Designing a minibinder against a RelE/ParE family toxin

The binder covers a broad surface of a bacterial type II toxin-antitoxin system toxin of the RelE/ParE family. That surface runs from an exposed loop, across strands bearing several arginines, to a helix and tail near the C-terminus. The binder is a helical protein of 87 residues. All structures and outcomes here are computational predictions, untested by experiment.

Target sequence: MTFRVLFTKKAREMLRSISDRRIRAQIIQRVEKLAEEPEKQGKPLGSELAGYRSIRAVGQRYRIIYRVDRDEVQVLIIAVGIRRDRHRRDVYRLAQRLIQMGLLPPQNGGGQL

Starting binder sequence: SKVEEALKELIIAVDLGDGEAAIDAYIKMVKENLDKALELLKSAYQWYLDNKEAFGGEDQEDWKERTEFFKALVEIAEMQVAYRDSQ

The two are predicted to dock like this:
């Protein structure tokens, strides 16, 4: 069974924002492979996102998020982006912002998150 | 619900590596309904714990990173609840 592969407007904008034409071409090549057995590729995203999956592209530096619609025999490309370390820096930045908004107390004794 | 939609935005942002979008989505969740946000974040964390086998081979590091990230978000939301309740 061969699936139609479509991009959302936002996913097209994300792809165009990548200035390196070689990277865009590699992402497109990877996306085209989703026409075959899209549910056997990548990894799931979470229970609230049933049918959403993620694959790696361009050596593991990029992610492509897609949704499989079996009823329409369609793969919809939702987003494209470069992968960065999320864990410690994003948690720290979140905590700082919540403190600035008054939603968390500042740490006493000079500790910083 | 608006909290559930923001959770979807959060999960997508985390997978893409968009830290600013992830922070924005978290903030939407907790400003809309902190108690519901905590409930949903715990459920998302539990999903990762229960679905380790879906992350084979090259994706093992992603599983670890995401599981630890959502655990940290649950802890932050718990701190927000404690702070709110102490006011």
């Amino acid at each position: 069974m061969t699936f139609r592969v479509l991009f959302t407007k936002k996913a097209r904008e994300m792809l165009r924002s990548i200035s390196d034409r070689r990277i865009r071409a590699q992402i497109i090549q990877r996306v085209e492979k989703l026409a075959e057995e899209p549910e056997k590729q990548g990894k799931p995203l979470g229970s609230e996102l049933a049918g959403y999956r993620s694959i790696r592209a361009v050596g593991q530096r990029y992610r492509i998020i897609y949704r499989v619609d079996r009823d329409e025999v369609q793969v919809l490309i939702i987003a494209v982006g470069i992968r960065r370390d999320r864990h410690r820096r994003d948690v720290y930045r979140l905590a700082q912002r919540l403190i600035q908004m008054g939603l968390l107390p500042p740490q006493n004794g000079g500790g910083q998150l | 619900s608006k909290v559930e939609e923001a959770l979807k935005e959060l999960i997508i942002a985390v997978d893409l590596g968009d830290g600013e979008a992830a922070i924005d989505a978290y903030i939407k969740m907790v400003k809309e309904n902190l108690d519901k946000a905590l409930e949903l974040l715990k459920s998302a964390y539990q999903w990762y714990l229960d679905n380790k086998e879906a992350f084979g081979g090259e994706d093992q590091e992603d599983w670890k990173e995401r599981t630890e990230f959502f655990k940290a978000l649950v802890e932050i939301a718990e701190m927000q609840v404690a702070y709110r309740d102490s006011q």

Each candidate makes one replacement in the binder and is compared with the baseline, the best design up to that point.

1. Glu4 to Lys changes a residue in the binder's first helix that sits near the target's Glu48, another acid. Is this candidate predicted to outperform the baseline at binding? Yes, and it becomes the baseline. Lys4 rests against Glu48, and the binder's Asp59 gains a salt bridge to the target's Lys43. No salt bridge appears at position 4 itself, so relief of repulsion is the likely benefit.

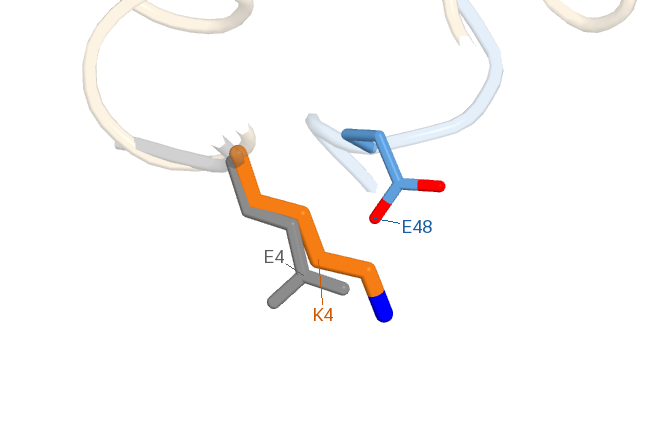
Glu4 to Lys beside the target's Glu48, with the old side chain gray, the new one orange and target residues blue. Throughout, dashed lines are the polar contacts of just the one model drawn; some don't hold up in repeat predictions, and the text doesn't count them.

2. Ala72 to Ser alters a small residue in the fourth helix that touches the target's Val91. What is the expected affinity change? None to speak of, so the baseline stays. Serine keeps the contact, suggesting that a small side chain fits here with or without a hydroxyl.

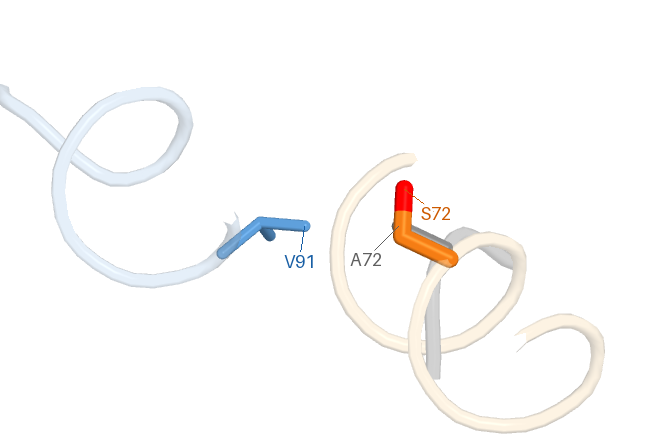
Ala72 to Ser, with the target's Val91.

3. Gln80 to Met replaces an amide in the fourth helix that lies against the target's Leu98 and Leu104. Should this count as a predicted gain of binding? Yes, and it is carried forward. Methionine keeps both contacts and also reaches the target's Leu103, though the binder's Tyr26 loses touch with Leu98. A flexible, nonpolar chain probably suits this leucine cluster better than an amide, which finds no hydrogen-bond partners among leucine side chains.

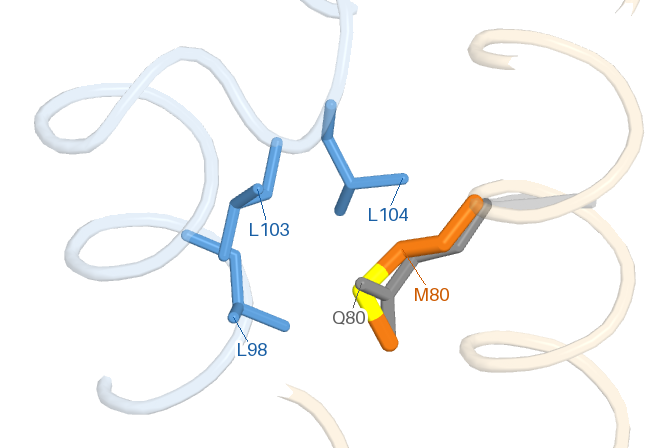
Gln80 to Met, with the target's Leu98, Leu103 and Leu104.

4. Tyr48 to Leu removes a third-helix side chain that hydrogen-bonds to the backbone of the target's Leu45. True or false: this candidate is predicted to bind less tightly than the baseline. False; binding is roughly equal, and tyrosine stays. Leucine makes no lasting target contact, but the binder's Trp47 now leans on Leu45, which may offset the lost bond.

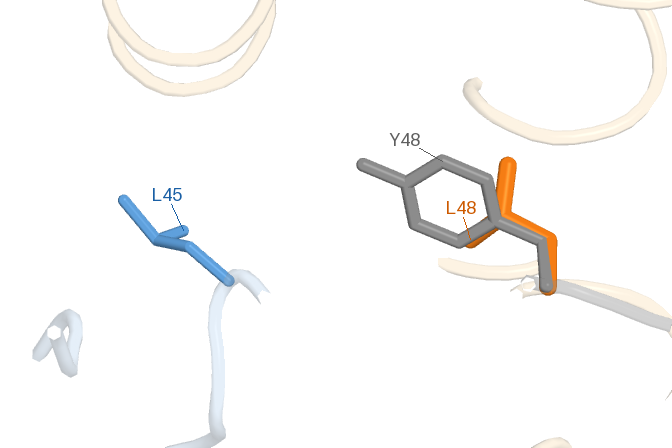
Tyr48 to Leu, with the target's Leu45.

5. Tyr26 to Arg swaps a ring in the second helix that rests on the target's Leu94. True or false: this would boost the modelled affinity. False; it falls sharply, and the candidate is dropped. Arginine leaves Leu94 and lies near the target's positively charged Lys10, while the binder's Asp15 loses its salt bridge to the target's Lys43. Losing the ring's fit and adding repulsion may unsettle the wider interface.

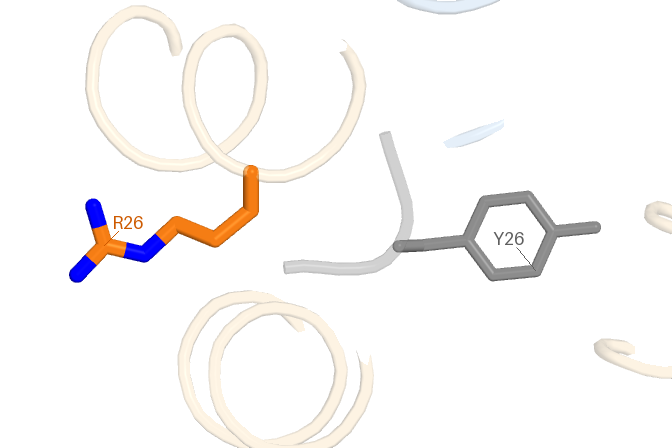
Tyr26 to Arg, with the old binder laid onto the new pose and no target residue near enough to draw.

6. Asp59 to Glu lengthens an acid in the fourth helix that forms salt bridges with the target's Lys43 and Arg56. Does the candidate outperform the baseline in predicted binding? No, it underperforms, so aspartate stays. Glutamate keeps both bridges, and the contacts do not explain the decline.

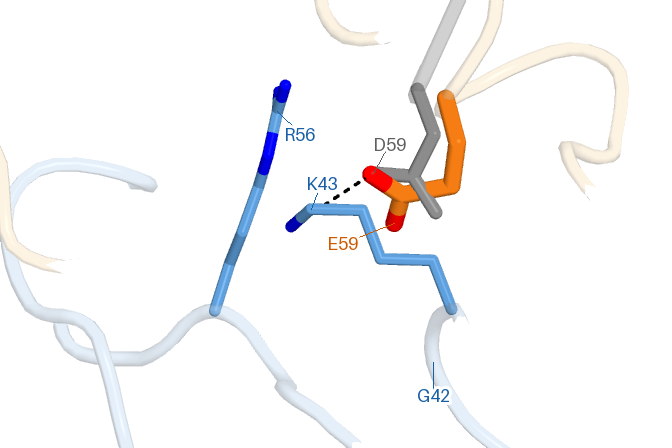
Asp59 to Glu, with the target's Gly42, Lys43 and Arg56.

7. Asp62 to Glu lengthens an acid one turn along, which presses against the target's Lys43 and pairs with it, Arg56 and Arg63. What change in affinity is expected? A decrease, and the baseline holds. All three salt bridges survive, but neither this residue nor the binder's Asp59 still fits snugly against Lys43. The extra methylene may crowd a network spaced for aspartate.

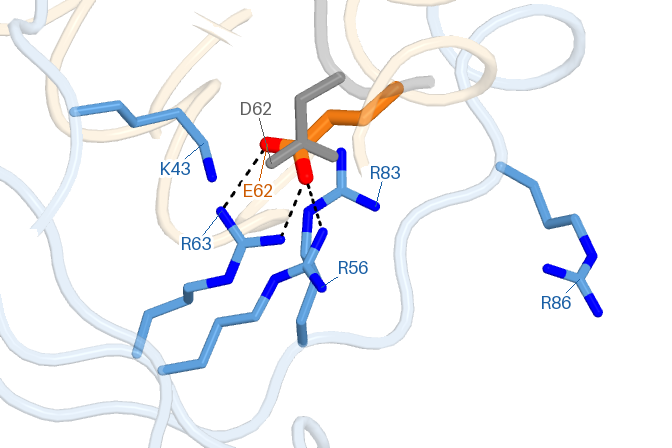
Asp62 to Glu, with the target's Lys43, Arg56, Arg63, Arg83 and Arg86.

8. Tyr26 to Trp enlarges the second-helix ring that touches the target's Leu94. Is this a gain-of-binding candidate in the model? No, it loses a great deal and is discarded. Tryptophan touches both Leu94 and Leu98, yet the binder's Ile23 loses the target's Arg93 and Arg97, and the binder's Asp15 again loses Lys43. Since arginine also fares badly, this site seems to depend on tyrosine's particular size and shape.

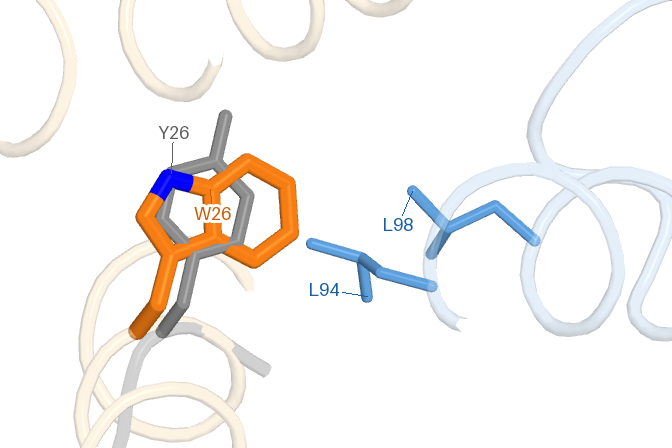
Tyr26 to Trp, with the target's Leu94 and Leu98.

9. Ile76 to Ser shrinks a fourth-helix residue that only grazes the target's Val91, Leu94, Leu98 and Leu104. True or false: predicted binding is weaker than the baseline's. False; the two are about level, and isoleucine stays. Serine still brushes Leu98 and Leu104. Such glancing contacts probably contribute little, even in nonpolar surroundings.

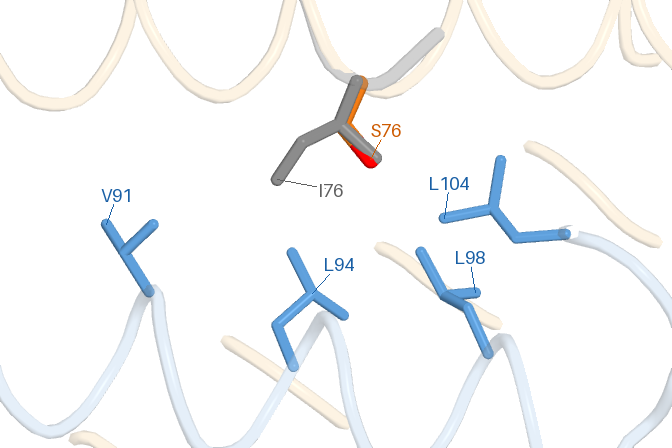
Ile76 to Ser, with the target's Val91, Leu94, Leu98 and Leu104.

10. Glu58 to Asp shortens a fourth-helix acid that hydrogen-bonds to the target's Gln60 and, through its backbone, to Arg56. True or false: this would raise the computed affinity. False; it stays level, and the baseline is unchanged. The backbone bond persists while the Gln60 bond disappears, suggesting that the latter is dispensable.

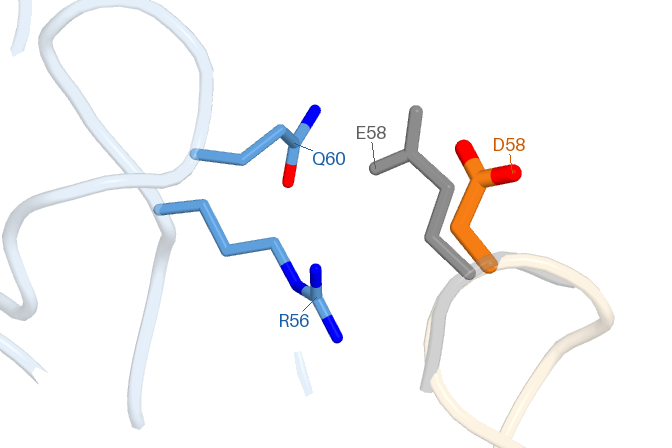
Glu58 to Asp, with the target's Arg56 and Gln60.

11. Leu40 to Val trims a third-helix residue that just reaches the target's Glu48. Is the candidate predicted to bind better than the baseline? No, they perform alike, so leucine remains. Valine has no consistent target contact, but there was probably little to lose.

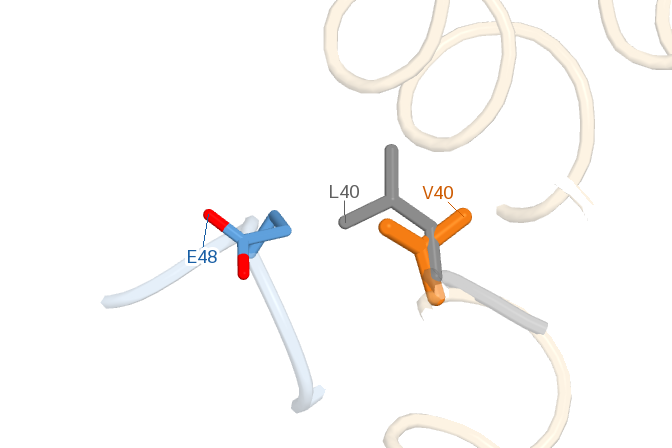
Leu40 to Val, with the target's Glu48.

12. Glu65 to Asn neutralizes a fourth-helix residue that forms salt bridges with the target's Arg83 and Arg86 and touches His87. How is affinity expected to change? It decreases, and glutamate is kept. Asparagine retains the His87 contact but loses both bridges. A shorter, uncharged amide is likely a poor partner for two arginines.

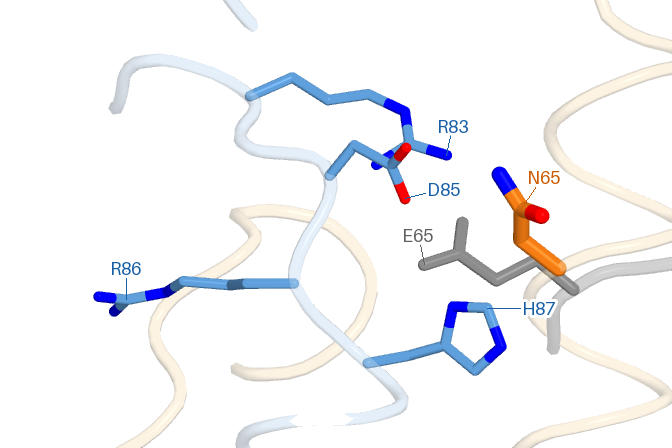
Glu65 to Asn, with the target's Arg83, Asp85, Arg86 and His87.

13. Glu20 to Gln neutralizes a second-helix acid paired with the target's Arg97. Should this be considered a predicted gain of binding? No, it is neutral and is not adopted. Glutamine holds no regular target contact. The binder's Asp24, which also pairs with Arg97 in the starting design, may make this bridge redundant.

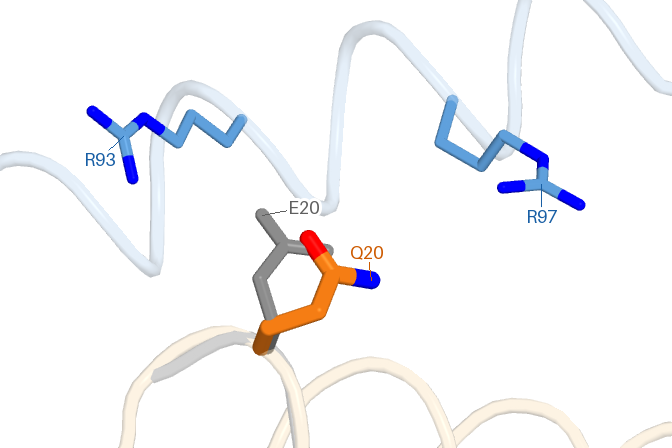
Glu20 to Gln, with the target's Arg93 and Arg97.

14. Arg66 to Asp reverses a fourth-helix charge lying near the target's Lys43 and Arg63, both also positive. True or false: this candidate is modelled to bind less tightly than the baseline. False; it binds more tightly and becomes the baseline. Asp66 forms a salt bridge with the target's Arg83, and the binder's Asp15 switches its bridge from Arg63 to Arg83 as well. Trading repulsion for attraction in this basic patch is the likely reason.

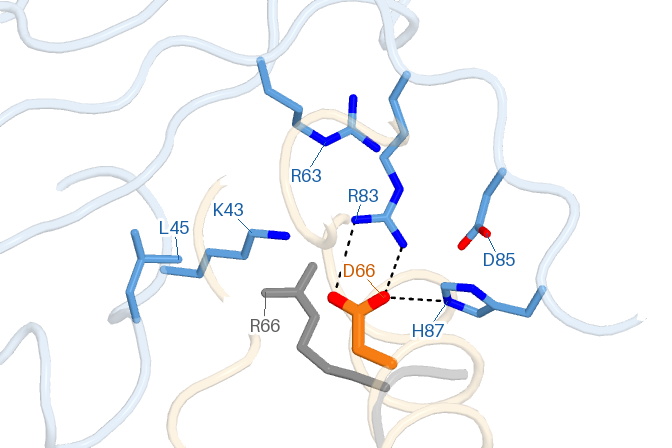
Arg66 to Asp, with target residues including Lys43, Arg63 and Arg83.

15. Lys31 to Leu replaces a second-helix residue lying against the target's Met101. True or false: predicted affinity would rise. False; it holds level, and lysine stays. Leucine makes the same contact, so the hydrocarbon stretch of lysine may already supply what Met101 needs.

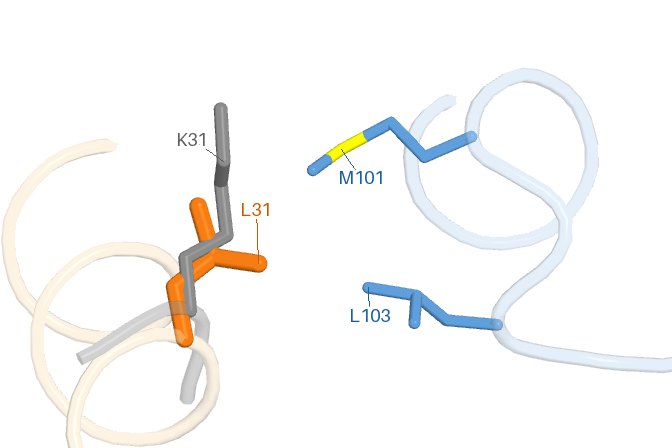
Lys31 to Leu, with the target's Met101 and Leu103.

16. Ile27 to Val removes a carbon from a second-helix residue touching the target's Leu94, Arg97 and Met101. Does this candidate beat the baseline in modelled binding? No, they are comparable, and isoleucine remains. Valine keeps Arg97 and Met101 but loses Leu94, perhaps cheaply because other binder residues also cover that leucine.

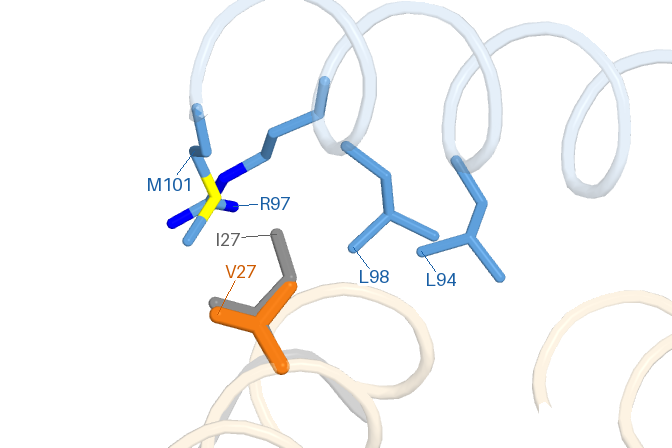
Ile27 to Val, with the target's Leu94, Arg97, Leu98 and Met101.

17. Ala44 to Gln extends a third-helix residue that has no persistent target contact. What is the expected affinity change? An increase, making this the baseline. Glutamine hydrogen-bonds to the backbone of the target's Leu45. Its length probably lets it reach a polar group in the loop that a methyl cannot use.

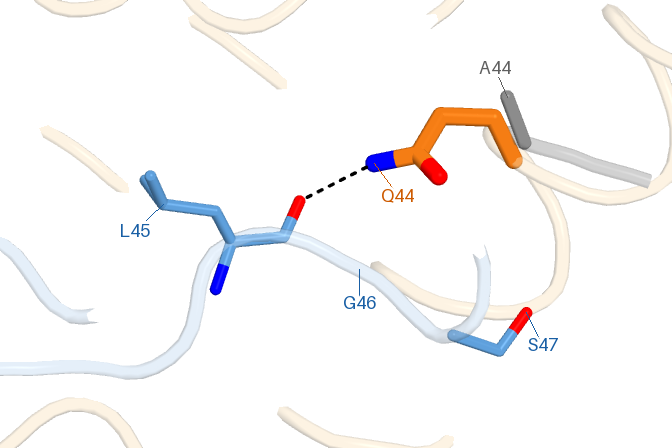
Ala44 to Gln, with the target's Leu45, Gly46 and Ser47.

18. Tyr83 to Trp enlarges a ring late in the fourth helix that covers the target's Leu103, Leu104 and Pro105. Is this a predicted gain of binding? No, the effect is neutral, and tyrosine stays. Tryptophan touches the same three residues, so its extra area apparently adds little.

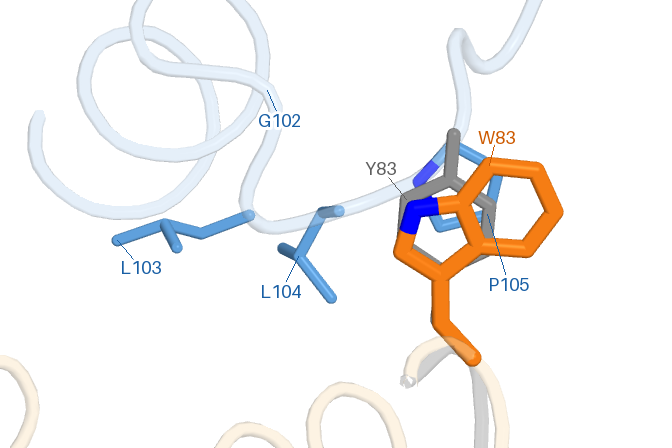
Tyr83 to Trp, with the target's Gly102, Leu103, Leu104 and Pro105.

19. Tyr83 to Glu puts an acid in place of that same ring on the target's Leu103, Leu104 and Pro105. True or false: this candidate is expected to bind less tightly. False; binding is roughly equal, and the baseline stands. Glutamate touches only Pro105, and the binder's Met80 loses Leu104. With both a larger ring and an acid tolerated, this edge position seems to matter little.

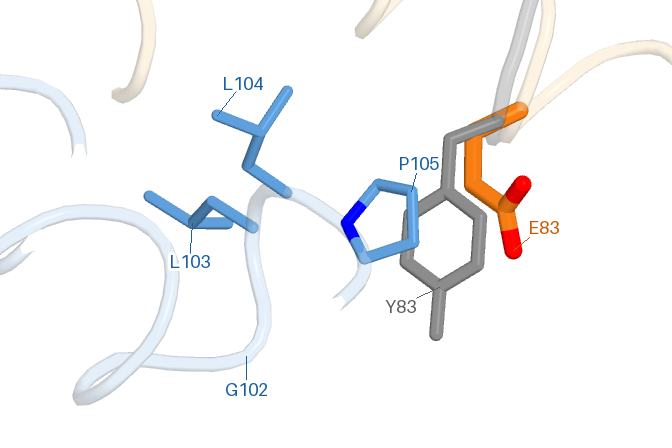
Tyr83 to Glu, with the target's Gly102, Leu103, Leu104 and Pro105.

The best design overall is candidate 17, which carries Glu4 to Lys, Ala44 to Gln, Arg66 to Asp and Gln80 to Met. It is predicted to bind far better than the starting design, with a confidently modelled interface.

Final binder sequence: SKVKEALKELIIAVDLGDGEAAIDAYIKMVKENLDKALELLKSQYQWYLDNKEAFGGEDQEDWKEDTEFFKALVEIAEMMVAYRDSQ

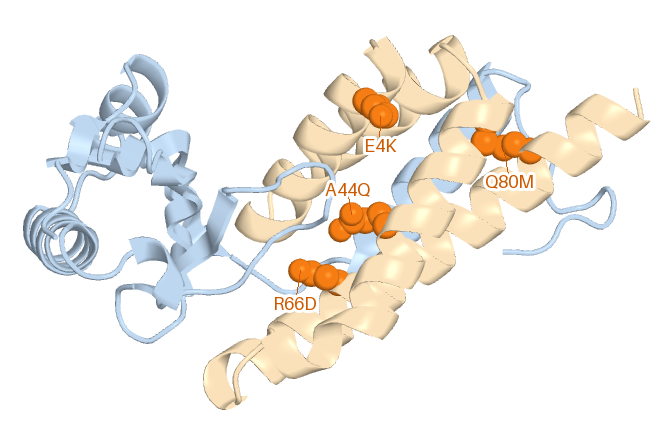
The final complex, with the target pale blue, the binder pale orange and the side chains that differ from the start as orange spheres.

Against this target, the predictions favor matching charge locally. Its Lys43, Arg56, Arg63 and Arg83 call for binder acids: aspartate at 59, 62 and 66, and glutamate at 65. Near the target's Glu48, lysine at binder position 4 is preferred to an acid. The binder's Asp15 and its nonpolar neighbors Ile11, Ile12 and Leu16 also sit in the interface, though none is varied here.

On the target's leucine-rich helix and tail, the predictions favor tyrosine at binder position 26 and nonpolar methionine at 80. At the target's loop, they favor glutamine at binder position 44, reaching the Leu45 backbone. Binder positions 20, 27, 31, 40, 48, 58, 72, 76 and 83 tolerate the replacements tried. The modelled results argue against restoring like charges at 4 or 66, lengthening the acids at 59 or 62, putting asparagine at 65 and, above all, replacing Tyr26 with arginine or tryptophan.